User: The target is a YraN family protein from Marinomonas, and the binder is an antibody Fv. Every structure and outcome discussed here is a computed prediction; none is a laboratory measurement. Residues are numbered sequentially along each chain.

Target: MQRKQAQTNDLPLKKTIGNQAEKLAKLFLENENLTFIENNFLCQFGEIDLIFTDSNSIIFVEVRYRSSKSRGSAAESITLSKQRKVSKSAQYWLKKQQLELSPIRFDAILFDGEVSINNLNWIKAIF

Starting design: VH: EVQLQESGAELMKPGASVKISCKATGYKYPSNFSEWIKQRPGHSLEWIGEIISGINIRYYNEKVKGKVTFTADASSNTAYMQLSSLTSEDSAVYYCAREEGDDDYWGQGTTLTVSS VL: DIELTQSPATLSVTPGDSVSLSCRASQSVSNDLHWYQQKSHESPRLLIKYASESLSGIPSRFSGSGSGTDFTLSINSVETEDFGVYFCQQDNSDYATFGGGTKLDIK

Folding the sequences together gives this model.
Amino acid sequence: MQRKQAQTNDLPLKKTIGNQAEKLAKLFLENENLTFIENNFLCQFGEIDLIFTDSNSIIFVEVRYRSSKSRGSAAESITLSKQRKVSKSAQYWLKKQQLELSPIRFDAILFDGEVSINNLNWIKAIF
Amino acid sequence: EVQLQESGAELMKPGASVKISCKATGYKYPSNFSEWIKQRPGHSLEWIGEIISGINIRYYNEKVKGKVTFTADASSNTAYMQLSSLTSEDSAVYYCAREEGDDDYWGQGTTLTVSS
Amino acid sequence: DIELTQSPATLSVTPGDSVSLSCRASQSVSNDLHWYQQKSHESPRLLIKYASESLSGIPSRFSGSGSGTDFTLSINSVETEDFGVYFCQQDNSDYATFGGGTKLDIK
Repeated sequence: MQRKQAQTNDLPLKKTIGNQAEKLAKLFLENENLTFIENNFLCQFGEIDLIFTDSNSIIFVEVRYRSSKSRGSAAESITLSKQRKVSKSAQYWLKKQQLELSPIRFDAILFDGEVSINNLNWIKAIF
Repeated sequence: EVQLQESGAELMKPGASVKISCKATGYKYPSNFSEWIKQRPGHSLEWIGEIISGINIRYYNEKVKGKVTFTADASSNTAYMQLSSLTSEDSAVYYCAREEGDDDYWGQGTTLTVSS
Repeated sequence: DIELTQSPATLSVTPGDSVSLSCRASQSVSNDLHWYQQKSHESPRLLIKYASESLSGIPSRFSGSGSGTDFTLSINSVETEDFGVYFCQQDNSDYATFGGGTKLDIK
């Protein structure tokens, strides 16, 4: 069950798995020569899991994982509603940073099954 | 105070196009997005979609694909919705809306009547 | 699309009565369920967000509860300005959807 604030009020096991997925995604992207800016940006419109730059663009990253075998793939959990919330949050972040004219990209890091490098799929410009 | 002012009522013929505007005014206008909602007489509300104009992204309800186009003019704080190939099913009140902090802002509604 | 079923369709009450309006989702929407009020000839107004979060400027007699598929809007001691139509709305999937509404009428 996802709560309105995923970090503090969620079930402990799902939060622990989610935290592990975000930590691994961050390390992976750093090893791919992206520069970390911040994580878990929360605003009135939603949350952005990870924010990076590649020297040209600001890259907003959504981290998803499949929580059980009976669910669909991790990609199916990124609904249009979620995309809209992430997009509004990104616009808000850019305004706060005075980076409104910066090129941007939305990426996803998806884990299908166990949270591990072997199950990690990086999708650039997913929307 | 923040206010959303929509363009006036429209009477249109089938097959025509119409462009509805939504101008935001008020002190400190911090967000650049507009949602659009349709309400036919005696019916519930129907979400049409949203423009997030600061990053130039648009989301449309699949049911309106090809019928609706969102644009915006940042210098005038005005969002636009164009409806094309009008039919009688497009006759409705159209609202623009946005969320700002804990507040919810709606335009007054634009009544569109499509008749032969 | 997630279907929201509101009941009853119409509720006739005397000012001072307390009422509960039901919204049932066809699948879980977690807590991503919101309530709007629309008075005659007016734009909708947000009353409750995220199932139970109160809003500044909304009278405390309005409260929301529920999660998953079953949600309730409660109005404690209805006032004459409360008559109108109440809609629930979800935004937990690909498209936001609204319920059909409950009309709150004076008896």

The first variant is heavy-chain Ile52→Ser / light-chain Ser30→Ala / light-chain Glu53→Leu. What does it do?

Reply: It is expected to leave affinity about where it was, so the starting sequence remains the working design. Heavy-chain Ile52, in CDR-H2, packs against the target's Ser87, Lys88 and Gln91. Ser52 gives that up for a hydrogen bond to target Gln91. The light-chain edits, in CDR-L1 and CDR-L2, touch nothing steadily before or after. A plausible reading is that the new polar contact roughly offsets the lost packing.

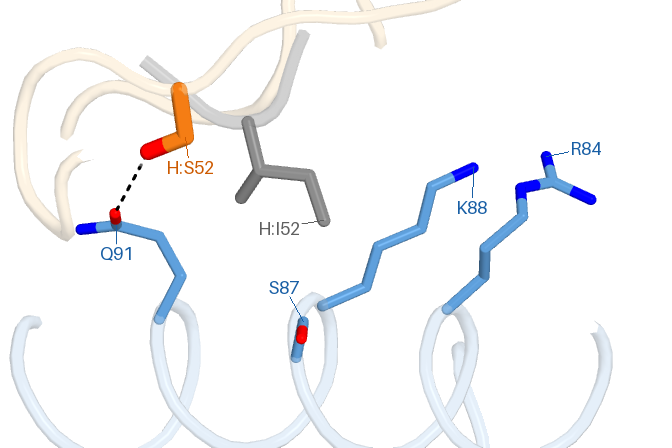
Heavy-chain Ile52→Ser, with the old side chain gray, the new one orange and the target's Arg84, Ser87, Lys88 and Gln91 blue. The close-ups each come from a single predicted structure, whose polar contacts are dashed; the discussion ignores those that don't recur across predictions.

User: Next, heavy-chain Ile55→Gln / Tyr59→Trp, both in CDR-H2?

Reply: This variant is strongly disfavored by the calculation and is dropped. In the working design, heavy-chain Ile55 packs on the target's Ser87, Gln91, Ile104 and Phe106, and its backbone hydrogen-bonds to Gln91. Heavy-chain Tyr59 packs on target Leu80, Gln83 and Arg84, with hydrogen bonds to Ser87 and the backbone of Gln83. The variant has no reliably predicted placement, so its new contacts can't be read. Polar Gln probably suits the nonpolar Ile104 and Phe106 poorly, but the pair alone can't divide the blame.

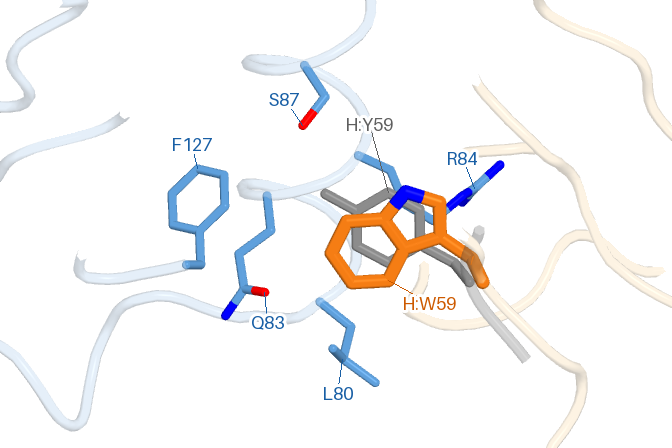
Heavy-chain Tyr59→Trp from the paired variant, beside the target's Leu80, Gln83, Arg84, Ser87 and Phe127.

User: And heavy-chain Tyr59→Trp by itself?

Reply: It is expected to reduce affinity, plainly but less severely than the pair. The working design keeps Tyr59. Trp59 still packs on the target's Gln83 and Arg84, and now on Ser87, but it loses Leu80 and the hydrogen bonds to Ser87 and the Gln83 backbone. The likely cost is those polar contacts, which the larger ring doesn't replace. Since Trp59 alone does less harm, Ile55→Gln appears to add damage of its own in the pair.

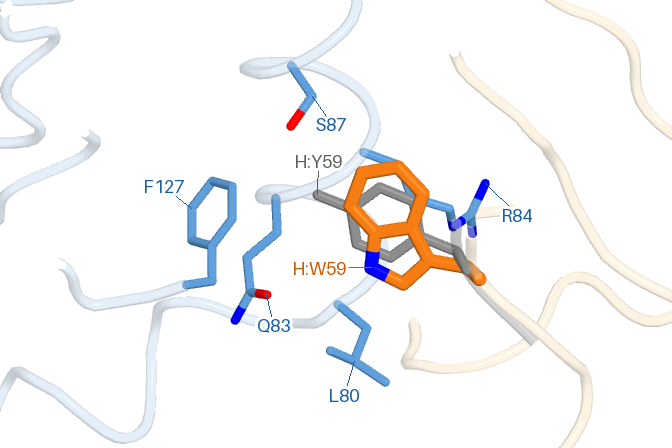
Heavy-chain Tyr59→Trp as a single edit, with the target's Leu80, Gln83, Arg84, Ser87 and Phe127.

User: What about heavy-chain Tyr59→Asn / light-chain Asp32→Ser?

Reply: The calculation disfavors it heavily, and neither edit is kept. Tyr59 offers the target both an aromatic surface and hydrogen bonds, while light-chain Asp32, in CDR-L1, forms a salt bridge with the target's Lys85. Again the model finds no dependable pose. Asn is much smaller than Tyr, and Ser has no charge to pair with lysine, so either edit could contribute; their shares are unknown.

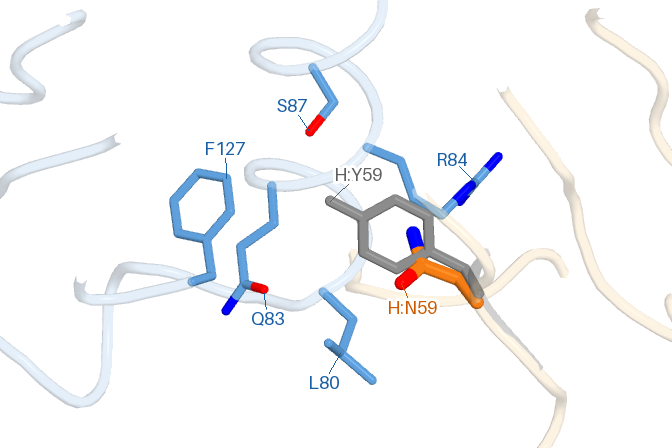
Heavy-chain Tyr59→Asn, the variant laid onto the earlier design's pose, near the target's Leu80, Gln83, Arg84, Ser87 and Phe127.

User: Moving to CDR-H1: heavy-chain Pro30→Asp / Phe33→Asp?

Reply: A large loss of affinity is expected, and the working design is unchanged. Heavy-chain Pro30 starts with a backbone hydrogen bond to the target's Lys95, and Phe33 packs on target Phe45 and Lys88. Asp30 holds no steady contact; Asp33 swaps its packing for a hydrogen bond to target Gln44. The whole binder also shifts, and heavy-chain Ile55 loses its packing on target Phe106. A charged side chain is probably a poor stand-in for Phe beside nonpolar Phe45, though the two edits aren't separated.

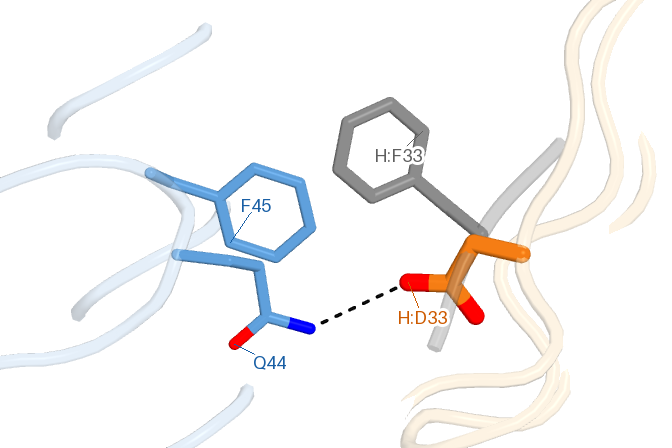
Heavy-chain Phe33→Asp, the old binder laid onto the new pose, with the target's Gln44 and Phe45.

User: Then heavy-chain Phe33→Val / heavy-chain Ile57→Leu / light-chain Asp91→Gly?

Reply: Strongly disfavored, so all three edits are left behind. Phe33 packs on the target's Phe45 and Lys88, and heavy-chain Ile57, in CDR-H2, on target Phe106. Light-chain Asp91, in CDR-L3, forms a salt bridge with target Arg84 and hydrogen bonds to Ser81 and Lys85. No trustworthy pose emerges for the variant. Gly91 has no charge to offer Arg84, which may matter, but the variant can't show which edit weighs most.

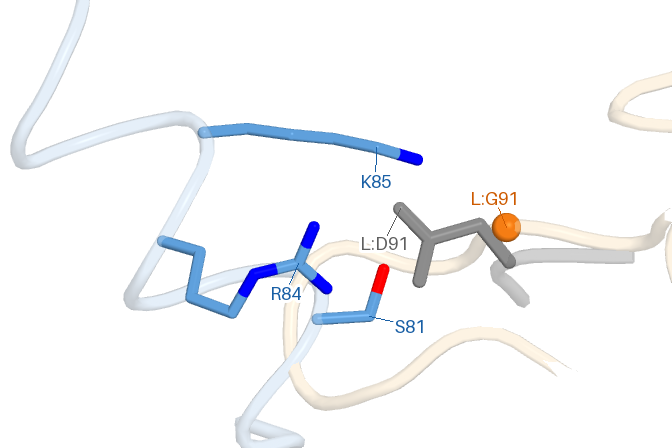
Light-chain Asp91→Gly, the variant laid onto the earlier design's pose, with the target's Ser81, Arg84 and Lys85.

User: How does heavy-chain Ser53→Thr / Ile55→Phe / Tyr59→Phe fare?

Reply: It is expected to reduce affinity, and the working design stays put. Ser53 only grazes the target's Gln91, and Thr53 makes no steady contact. Phe55 packs more widely, on target Ala90, Gln91, Leu94, Ile104 and Phe106, but loses the backbone hydrogen bond to Gln91. Phe59 retains the packing of Tyr59 on target Leu80, Gln83 and Arg84 without its hydrogen bonds. The pose shifts too. Perhaps the extra nonpolar contact doesn't repay the lost polar ones, though the edits are not tested apart.

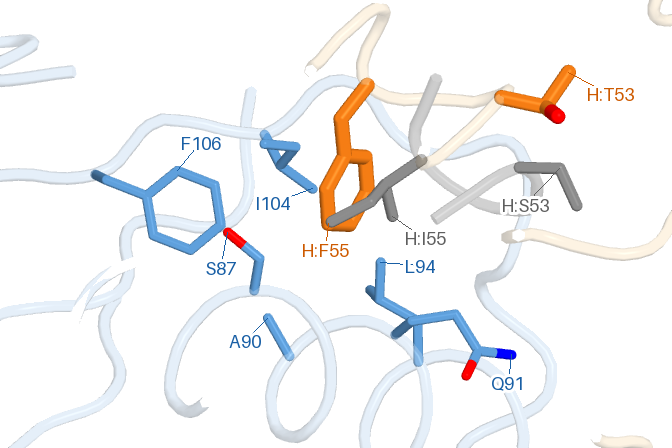
Heavy-chain Ser53→Thr / Ile55→Phe, with the target's Ser87, Ala90, Gln91, Leu94, Ile104 and Phe106.

User: Now heavy-chain Phe33→Ile / light-chain Ser30→Gly / light-chain Asn92→Asp?

Reply: This variant is favored by the calculation and becomes the working design, carrying all three edits forward. Ile33 packs on the same target residues as Phe33 did, Phe45 and Lys88. Light-chain position 30 has no steady contact either way. In CDR-L3, Asn92 brushes the target's Thr79 and Ser81, whereas Asp92 lies lightly against Ser81 and Lys85. A negative charge near Lys85 may help, but the contacts change little and don't show which edit brings the gain.

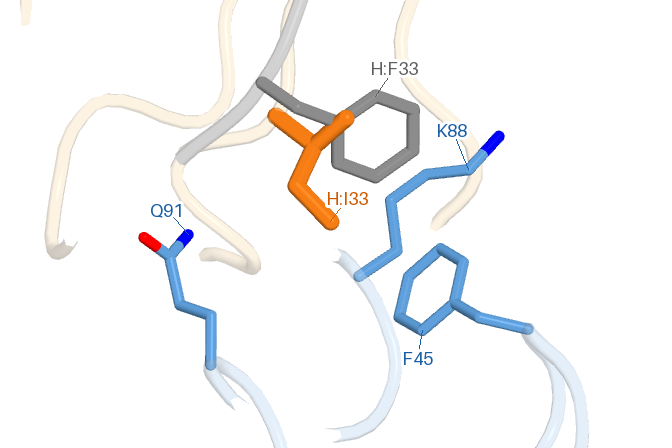
Heavy-chain Phe33→Ile, with the target's Phe45, Lys88 and Gln91.

User: On that background, light-chain Asn31→Asp / Asp94→Thr?

Reply: Lower affinity is expected, so Asn31 and Asp94 remain. Asp31, in CDR-L1, gains a salt bridge with the target's Arg3, where Asn31 had no steady contact. In CDR-L3, Thr94 still packs on target Leu80 but loses Asp94's hydrogen bond to that residue's backbone. Losing that bond may outweigh the new salt bridge, though the paired edits leave this unproven.

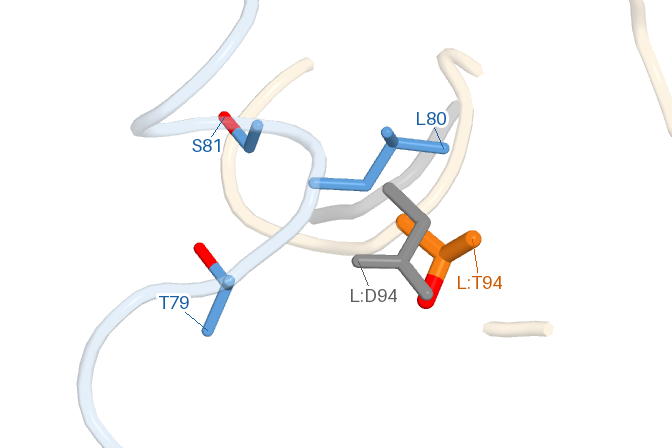
Light-chain Asp94→Thr, with the target's Thr79, Leu80 and Ser81.

User: And heavy-chain Ile33→Asn / heavy-chain Gly101→Leu / light-chain Asp91→Thr?

Reply: The calculation disfavors this one by a wide margin, and the working design is retained. Asn33 exchanges packing on the target's Phe45 and Lys88 for a hydrogen bond to Gln91. Leu101, in CDR-H3, packs on target Gln44, Phe45 and Tyr92, replacing Gly101's backbone hydrogen bond to Gln44. Light-chain Thr91 keeps a backbone hydrogen bond to Ser81 but, being uncharged, loses the salt bridge with Arg84. That lost charge pairing is one likely cost among several. New salt bridges from heavy-chain Glu35 and Glu99 to target Arg84 and Lys88 do not rescue the variant.

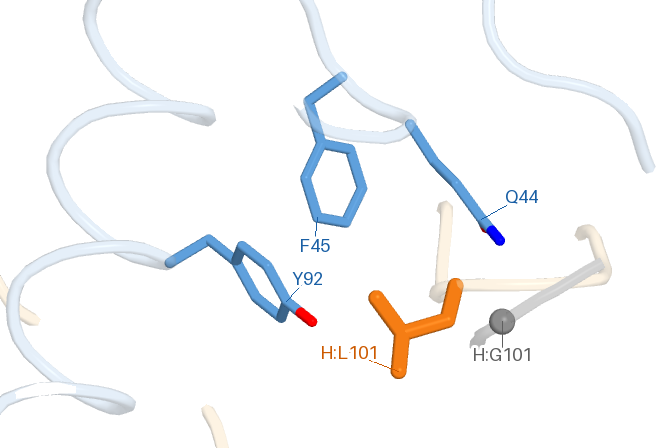
Heavy-chain Gly101→Leu, with the target's Gln44, Phe45 and Tyr92.

User: Next comes heavy-chain Ile52→Leu, on its own.

Reply: It is expected to enhance affinity, and Leu52 joins the working design. The nonpolar side chain still packs on the target's Ser87 and Lys88, though no longer on Gln91. Elsewhere, heavy-chain Glu99 gains a salt bridge with target Lys88. That added charge pairing may explain the benefit, since the contacts of residue 52 itself don't grow.

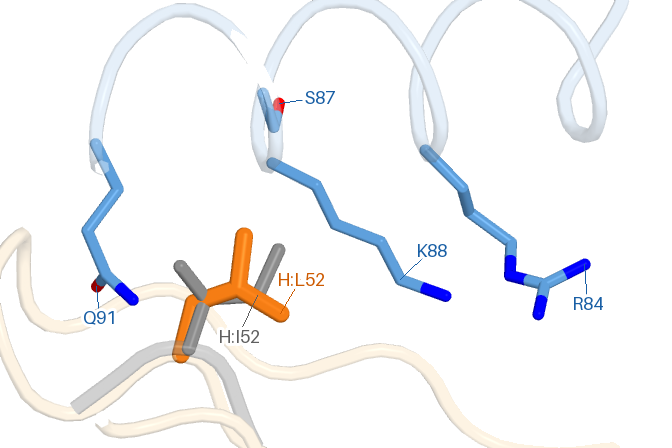
Heavy-chain Ile52→Leu, with the target's Arg84, Ser87, Lys88 and Gln91.

User: What of heavy-chain Ser31→Pro / Glu100→Phe?

Reply: A large drop in affinity is expected, and both edits are rejected. Ser31, in CDR-H1, makes a backbone hydrogen bond to the target's Gln91; Glu100, in CDR-H3, has no steady contact. The variant's pose is too uncertain to read, so the contacts can't say why it fails or which edit is responsible.

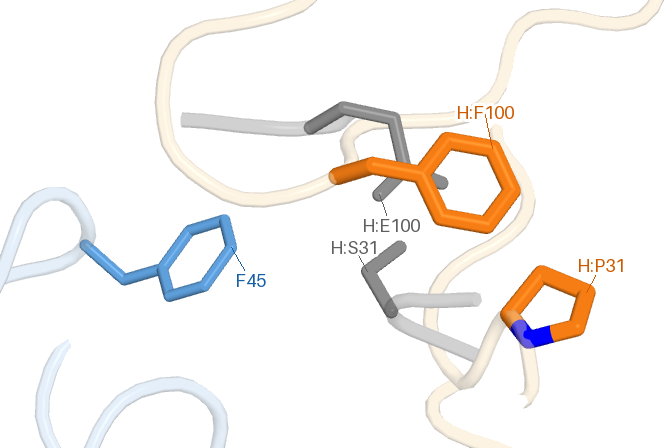
Heavy-chain Ser31→Pro / Glu100→Phe, the variant laid onto the earlier design's pose, with the target's Phe45.

User: And heavy-chain Glu100→Asp / light-chain Ser93→Gly?

Reply: Favored by the calculation: both edits enter the working design. Residue 100 stays free of steady contact, and light-chain residue 93, in CDR-L3, lies lightly against the target's Ser81 and Arg84 before and after. The changes appear nearby: heavy-chain Asn32 and Leu52 now pack on target Gln91, and light-chain Asp91 adds a salt bridge with Lys88, while Ser31 loses its backbone hydrogen bond to Gln91. The extra charge pairing may help, but neither edit can claim the gain alone.

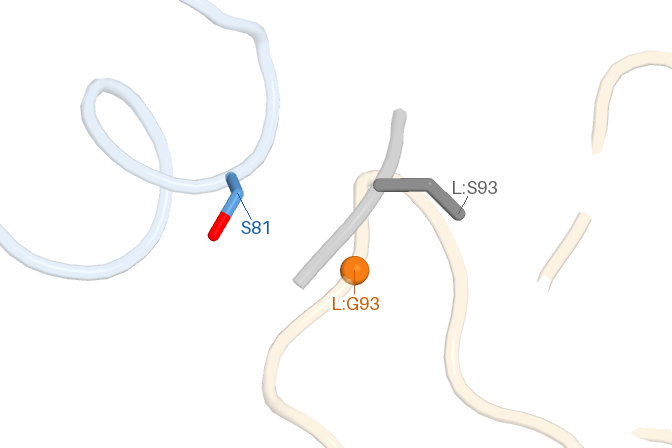
Light-chain Ser93→Gly, with the target's Ser81.

User: Does heavy-chain Gly101→His change anything?

Reply: Affinity is expected to hold roughly level, so Gly101 stays. His101 hydrogen-bonds to the backbone of the target's Gln44 and packs on Gln44, Phe45 and Tyr92, where Gly101 only skims Gln44 and Phe45. Meanwhile heavy-chain Asn32 loses its packing on target Gln91. That loss may offset some of the new contact.

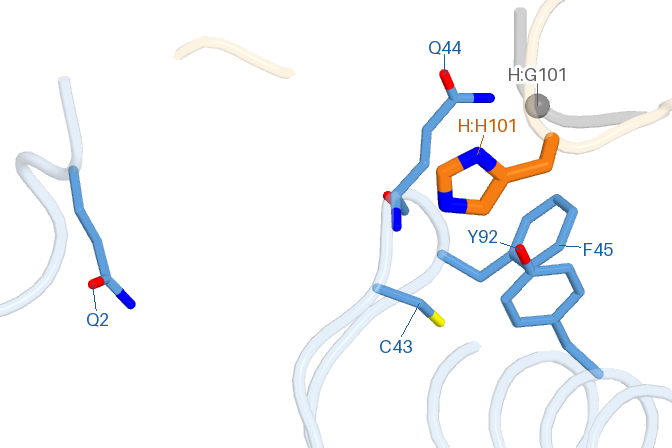
Heavy-chain Gly101→His, with the target's Gln2, Cys43, Gln44, Phe45 and Tyr92.

User: Which design finishes best, and how does it compare with the start?

Reply: The best is the working design from the Glu100→Asp / Ser93→Gly variant. It is predicted to bind far better than the start, with a confidently modelled interface. It carries heavy-chain Ile33, Leu52 and Asp100, and light-chain Gly30, Asp92 and Gly93.

Final design: VH: EVQLQESGAELMKPGASVKISCKATGYKYPSNISEWIKQRPGHSLEWIGEILSGINIRYYNEKVKGKVTFTADASSNTAYMQLSSLTSEDSAVYYCAREDGDDDYWGQGTTLTVSS VL: DIELTQSPATLSVTPGDSVSLSCRASQSVGNDLHWYQQKSHESPRLLIKYASESLSGIPSRFSGSGSGTDFTLSINSVETEDFGVYFCQQDDGDYATFGGGTKLDIK

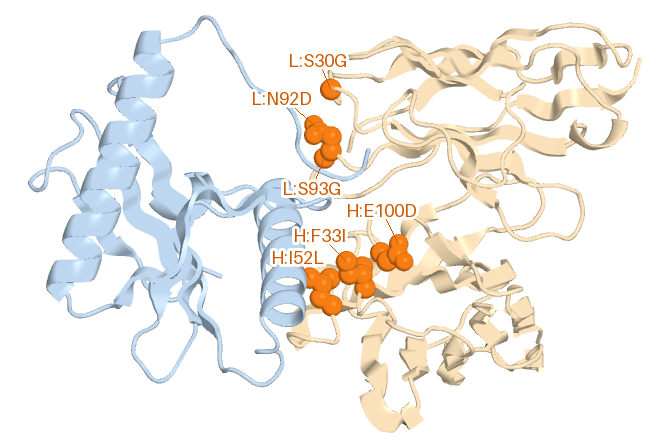
The whole final complex, target pale blue and binder pale orange, with side chains that differ from the start as orange spheres.

User: So what does this target want from a binder?

Reply: The predictions favor nonpolar heavy-chain side chains against the target's helix and the neighboring Phe45, Ile104 and Phe106. At position 33, Ile sits in a favored variant, while Asp and Asn appear only in heavily disfavored ones; Val does too, so being nonpolar may not be enough. Leu52 is the clearest gain, as a single edit. Ile55 looks best left alone: Gln seems harmful, and Phe falls short in a combined variant.

Position 59 favors Tyr, which combines an aromatic ring with hydrogen bonds. Trp is worse by itself, and Phe and Asn both occur in losing combinations.

The target's Arg84, Lys85 and Lys88 call for acidic partners. In the final model, heavy-chain Glu35, Glu50 and Glu99 and light-chain Asp91 and Asp92 supply them. Replacing Asp91 with Gly or Thr accompanies large losses, though always alongside other edits. Light-chain Asp94 also seems worth keeping for its hydrogen bonds to the backbone of Leu80 and Ser81.

The predictions advise against polar or charged replacements at heavy-chain position 33, and against trading Tyr59's hydrogen bonds for bulk. More contact is no guarantee either: His101 adds plenty without a predicted gain.